Shaping a minibinder against a META domain protein

A valine on an exposed strand sat at the center of the site on the target, a META domain-containing protein from Halomonadaceae. Nothing was measured: all structures and binding effects here came from a structure prediction model.

Target sequence: MRSRFALATTLGLWLTGCQNHAALQASMAADESLINTYWKLLTVNDDPVVAADNVREAHIVLHIDNSARLAGATGCNTLSGRYQHTRQQLTFHPIVTTKMTCPAALMHIEKAMLSALYQTTHWKIYGERLVLFNDKGEPLAGLRAVHLY

Starting 66-residue minibinder: MEIFEAEFDGEQADELEMLELALRLLADNPEIASIELEFNPERTAVIFIIDRHDGTEAEIHIKRAQ

This is the structural model for those sequences.
Amino acid sequence: MRSRFALATTLGLWLTGCQNHAALQASMAADESLINTYWKLLTVNDDPVVAADNVREAHIVLHIDNSARLAGATGCNTLSGRYQHTRQQLTFHPIVTTKMTCPAALMHIEKAMLSALYQTTHWKIYGERLVLFNDKGEPLAGLRAVHLY
Amino acid sequence: MEIFEAEFDGEQADELEMLELALRLLADNPEIASIELEFNPERTAVIFIIDRHDGTEAEIHIKRAQ
């Protein structure tokens, strides 16, 4: 009884790669949900949003509730509103904010973010990224899903 | 400019409750174009700053009940 077949066959069985395919599938997450996701603002009108010390992160969340509530922050100010969402369409109105004085650069980002939200008509998600578009298909804002463990 | 007064119960104004109240006012009053909220540092008072579509303004001053 010579063991030449057993050694080659054992290695061949492990080469089916089931363990490796499971690891790859675990790393290939589906697209994030538009709803109930924390969307950090990364860009507005192609300009990067820079975080400031002691200032809240600019972000939005679209809540799944009877009021279709939009919540978030512009940086210095809290925002709240409502959204309407059908297939690929998305609109935000009305929007209300708190009124706090903050550095001029953050007020510029606040104005740009609010303008982008008011102009939004369409959206697209790919992975952890959300892009908001106007009615001409031009990108208004880029956001990324953030998960707190 | 018109100024209205109201009260809230509790020691401090809840920011989310006040924002939701502002959204209800917008929904119920189509003449209102926008509302901004201004809290004092102690959150014992909040001002709703209301702009109407015709360019007129109003304020609602909401204070802690005595």

That valine, target V96, met L19, A22 and L23 of the binder's first helix, while the binder's second strand paired with the backbone of target T97 and K99. Each mutant was made from, and compared with, the best design so far, called the working design.

Where E15→Y and L19→Q were made together, predicted affinity slipped. Binder E15 had hydrogen-bonded to target T78, and L19 had covered target T78, S80 and V96. The mutant could not be placed reliably, and neither helix mutation could be blamed alone.

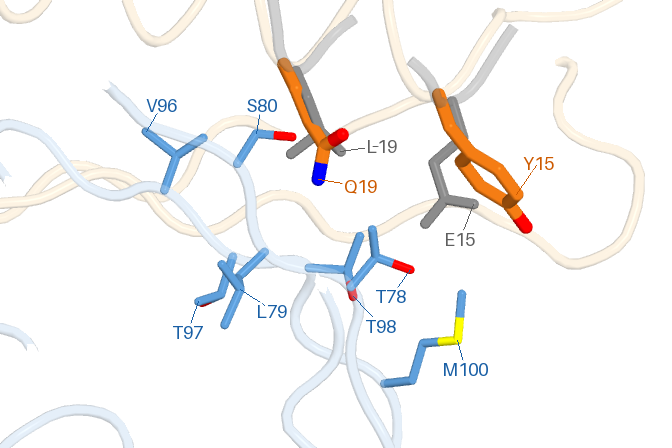
E15→Y and L19→Q near target T78, S80 and V96, with old side chains gray, new ones orange and target residues blue. These views use one predicted model apiece and draw its polar contacts as dashes; some don't hold up in repeat predictions, and the text doesn't count them.

For E38→I, the computed binding verdict was neutral. On the binder's second strand, glutamate had only grazed K99 in a target loop. Isoleucine rested against that lysine without evident benefit and was not kept.

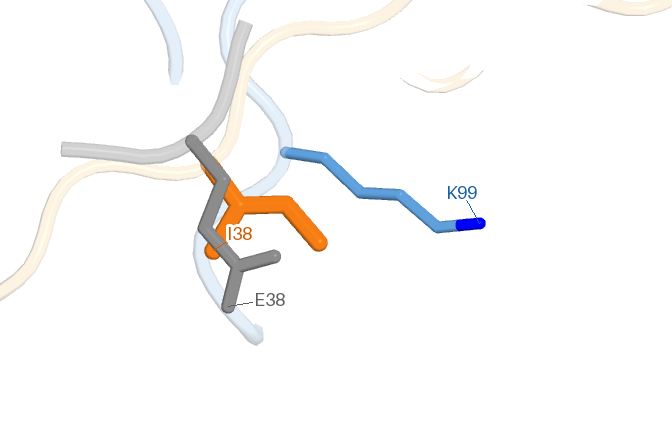
E38→I beside target K99.

With E15→W applied, modelled binding was greatly reduced. Glutamate had lain against target T78 and T98, and the mutant had no dependable placement. The bulky indole probably fitted poorly there, and it could not accept a hydrogen bond as a carboxylate does.

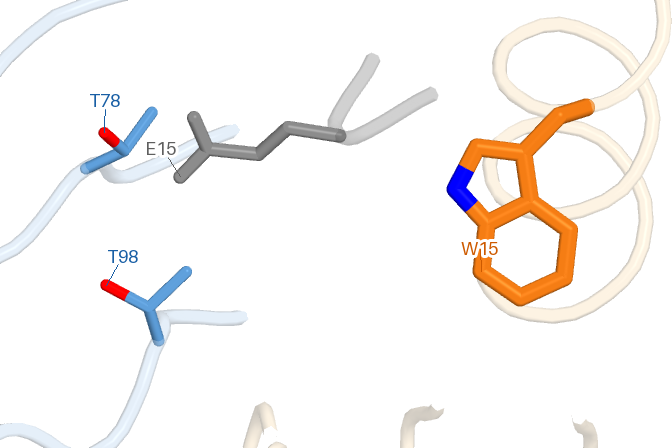
E15→W, overlaid on the earlier pose, near target T78 and T98.

Binding-wise, the E15→R mutant was predicted to be severely impaired. Its docking was uncertain too. Arginine is polar but is longer than glutamate and donates hydrogen bonds, suggesting that polarity alone did not satisfy target T78.

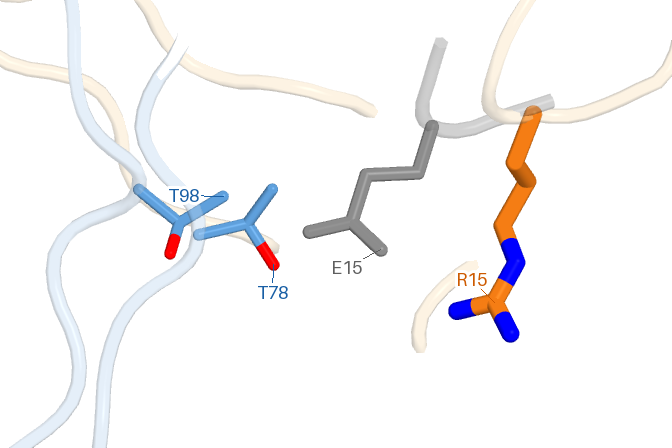
E15→R, overlaid on the earlier pose, near target T78 and T98.

Where I49→H was made, predicted affinity climbed. On the binder's third strand, isoleucine had pressed against target K99, whereas histidine hardly reached it. A more polar neighbor may have suited the lysine, but the contacts did not explain the gain. H49 entered the working design.

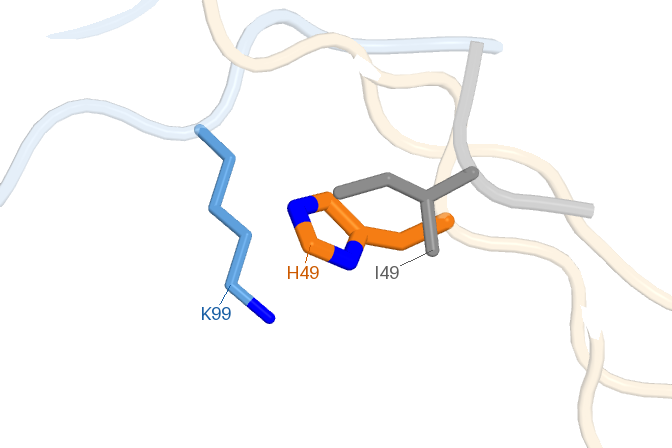
I49→H beside target K99.

For L37→Y, the computed verdict was strongly unfavorable. Binder L37 had made the backbone hydrogen bonds to target T97 and K99, and no trustworthy complex emerged with tyrosine. Since tyrosine has the same backbone groups, its larger side chain presumably disturbed the strand pairing indirectly.

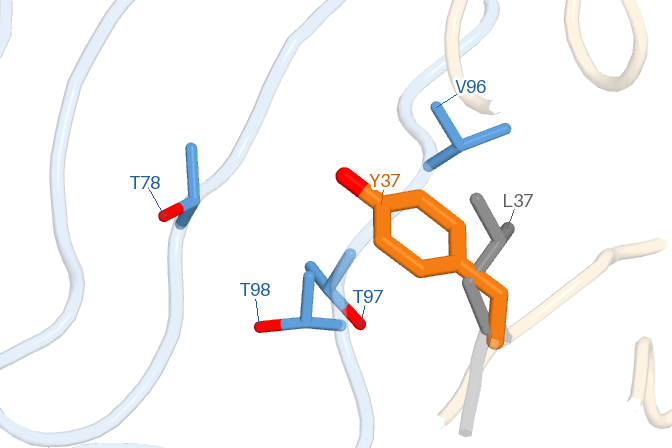
L37→Y, overlaid on the earlier pose, near target T78, V96, T97 and T98.

With E38→L applied, expected binding was reduced. Glutamate had offered only a glancing contact with target K99, yet the mutant's placement became unreliable. The contacts did not show why leucine fared worse than isoleucine, which had been tried before H49 was present.

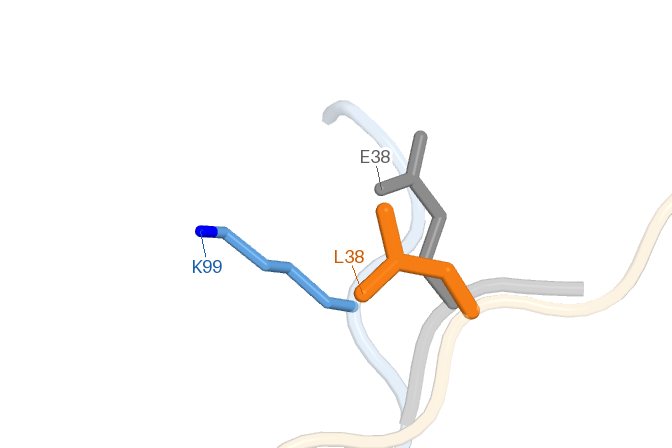
E38→L beside target K99.

In modelled binding, the L37→H mutant was badly impaired. The pairing with target T97 and K99 could no longer be predicted with confidence. Both polar rings had now fared poorly here, suggesting that leucine's shape and nonpolar character helped seat the strand.

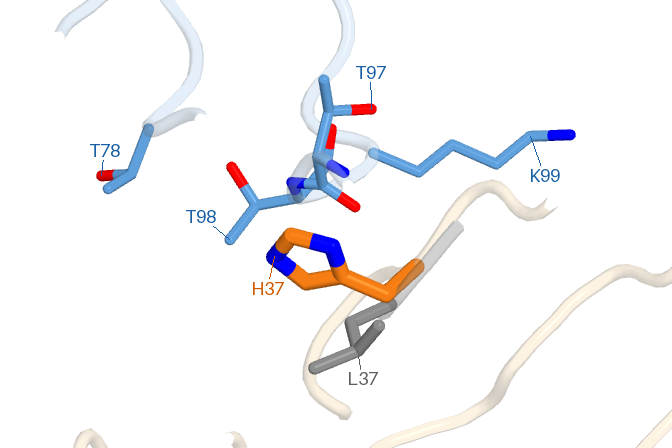
L37→H, overlaid on the earlier pose, near target T78, T97, T98 and K99.

Where L19→G was made, predicted affinity dropped. Leucine had spanned target T78, S80, V96 and T97, while glycine merely brushed V96, and binder E15 lost its packing against T78. Removing the side chain probably left a gap, and glycine may also have loosened the helix.

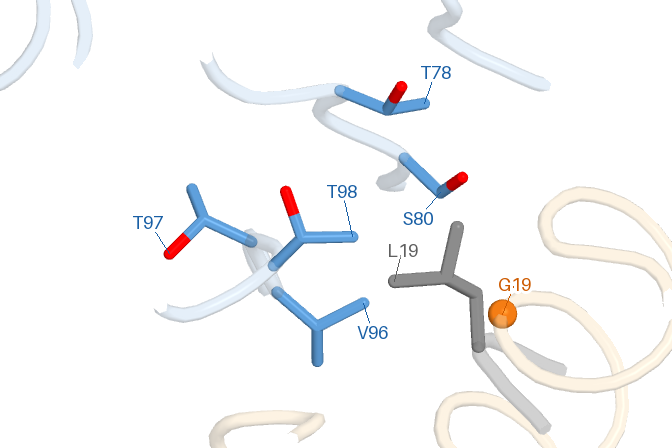
L19→G facing target T78, S80, V96 and T97.

For F39→E, the computed verdict was heavily unfavorable. This second-strand phenylalanine had leaned on target T98, and the mutant found no clear binding position. Putting a charge in place of a large nonpolar ring may have harmed that contact or the binder's own fold.

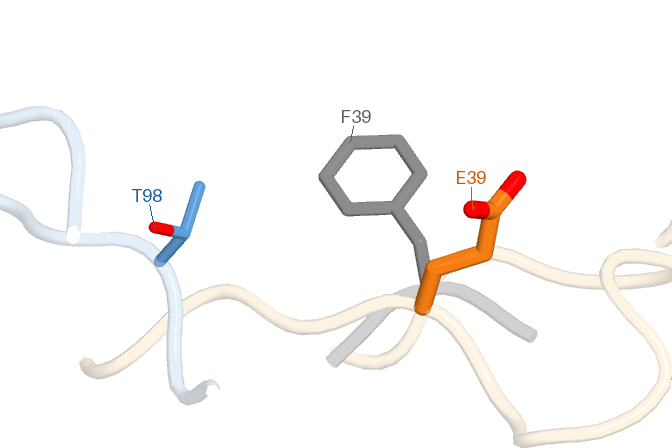
F39→E, overlaid on the earlier pose, beside target T98.

With E36→A applied, predicted binding was maintained. Alanine gave up the second strand's salt bridge to target K99 but still touched the lysine, and binder L26 gained contact with target V96. The bridge seemed dispensable, as solvent-exposed ion pairs often are. The working design retained E36.

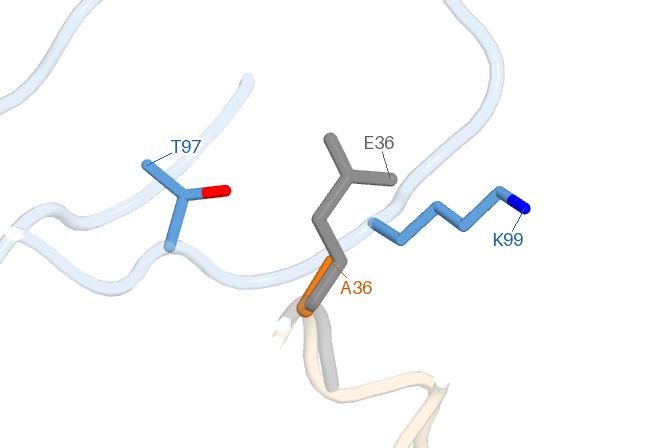
E36→A near target T97 and K99.

Binding-wise, the L23→F mutant was computed to be much impaired. From the helix, leucine had fitted against target S80, G81, P94 and V96. Phenylalanine gave no reliable arrangement, plausibly because its rigid ring needed more room than lay between the helix and the target's strands.

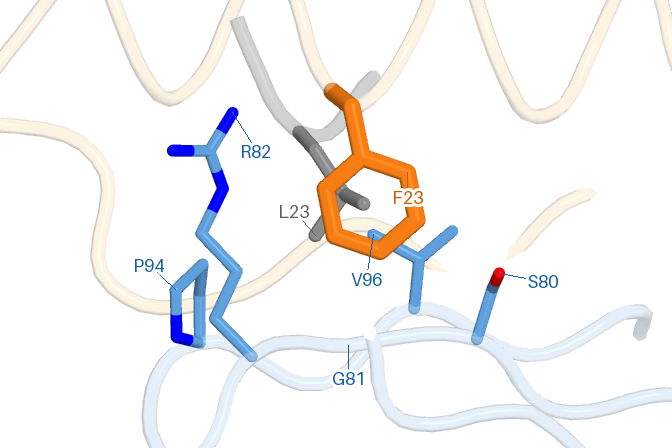
L23→F among target S80, G81, R82, P94 and V96.

Where L19→Y was made, predicted affinity fell steeply. Leucine had nestled among target T78, S80, V96 and T97, but with tyrosine the binder's position was in doubt. Taken with the glycine mutant, this suggested a space suited to a medium-sized nonpolar side chain, which glycine left empty and tyrosine overfilled.

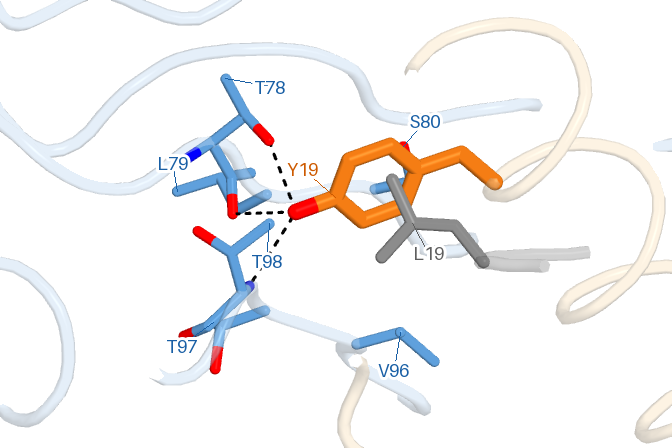
L19→Y facing target T78, S80, V96 and T97.

For E15→R, tried again alongside H49, the computed verdict was strongly unfavorable. Docking was once more uncertain, so the third-strand histidine apparently could not make up for replacing the glutamate that bonded to target T78.

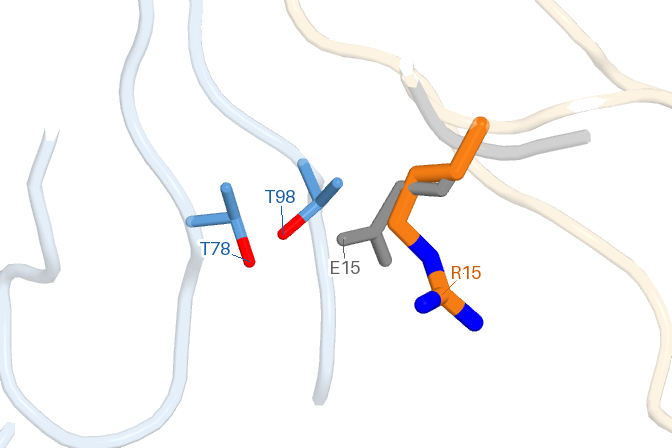
E15→R near target T78 and T98.

With L23→V applied, modelled binding was greatly enhanced. Valine kept leucine's contacts with target S80, G81 and V96, and exchanged P94 for R82. Elsewhere, binder L19 reached target T98 and binder A27 met target P94, although E15 no longer lay snugly against target T78. The shorter side chain may have let the helix settle closer to the strands, a reading that also fitted the poor result with phenylalanine. V23 joined H49 in the working design.

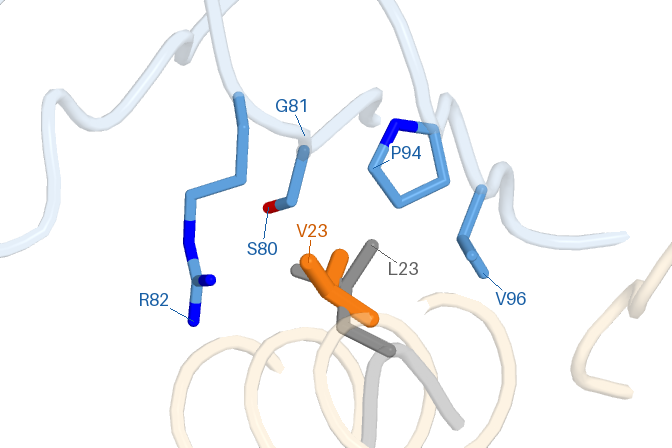
L23→V among target S80, G81, R82, P94 and V96.

Binding-wise, the A22→V mutant was predicted to be severely impaired. This helix alanine had sat directly against target V96, and valine yielded no dependable complex. Two extra methyl groups were probably too much for so close a contact.

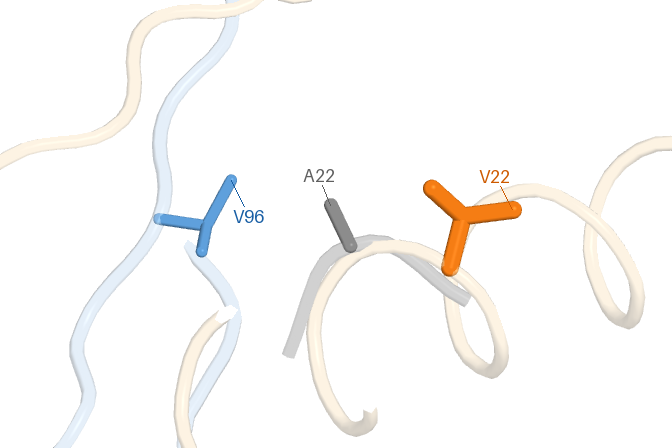
A22→V, overlaid on the earlier pose, beside target V96.

Where L26→R and A27→E were made together, predicted affinity rose. Both helix positions had previously touched only target P94. Arginine kept that contact, lay along target V96, and hydrogen-bonded to target Y118 and the backbone of I95. Glutamate also stayed against P94 and formed a salt bridge with target R82, while binder F39 lost its contact with target T98. These long side chains plausibly suited the rim of the site by offering carbon stems for packing and charged tips for polar partners. Neither mutation was tried alone, so the gain belonged to the pair, and both entered the working design.

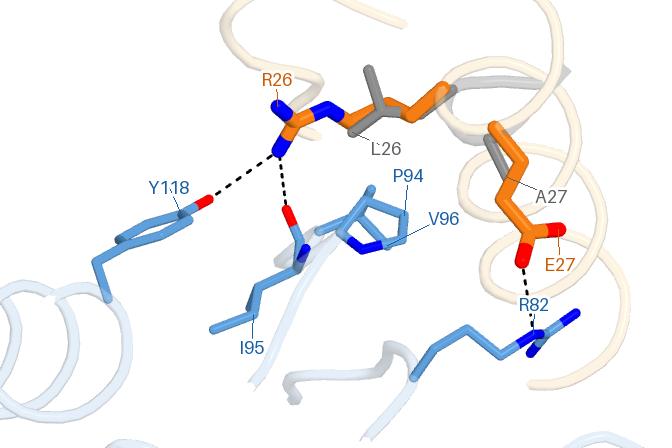
L26→R and A27→E near target R82, P94, I95, V96 and Y118.

For F48→W, the computed binding verdict was neutral. Neither ring at this third-strand position made a consistent contact with the target. Binder F39 regained its contact with target T98 without evident benefit, and the working design retained F48.

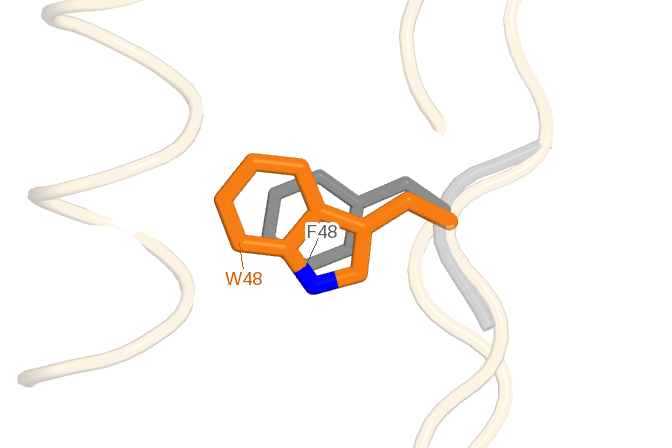
F48→W, with no target residue close enough to be drawn.

The best design overall carried L23→V, L26→R, A27→E and I49→H. It was predicted to bind far better than the starting design, and its interface was modelled with confidence.

Final sequence: MEIFEAEFDGEQADELEMLELAVRLREDNPEIASIELEFNPERTAVIFHIDRHDGTEAEIHIKRAQ

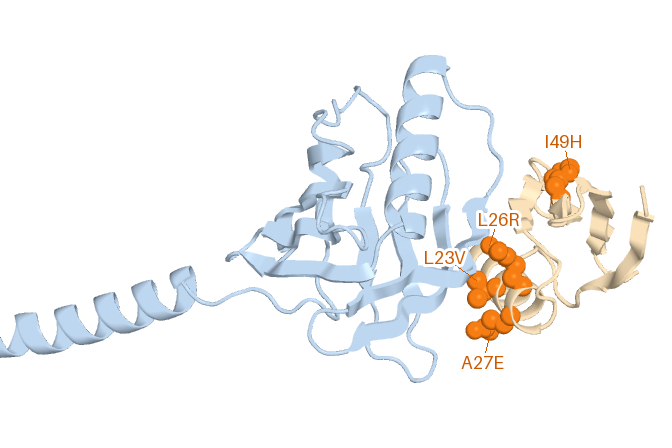
The whole final complex, with the target pale blue, the binder pale orange and the side chains that differ from the start as orange spheres.

For this target, the predictions favored a binder helix fitted closely over target V96, with leucine at 19, alanine at 22 and valine at 23. Around that nonpolar center they favored polar partners: binder E15 for target T78, and the R26 and E27 pair for target I95, Y118 and R82. The binder's second strand carried the other part of the interface, pairing through the backbone of L37 with target T97 and K99. Near that lysine, histidine was preferred to isoleucine at binder position 49, while the E36 salt bridge appeared optional.

The changes to avoid, by the same predictions, were larger side chains at binder positions 19, 22 and 23, glycine at 19, tryptophan or arginine at 15, polar rings at 37, leucine at 38 and glutamate at 39.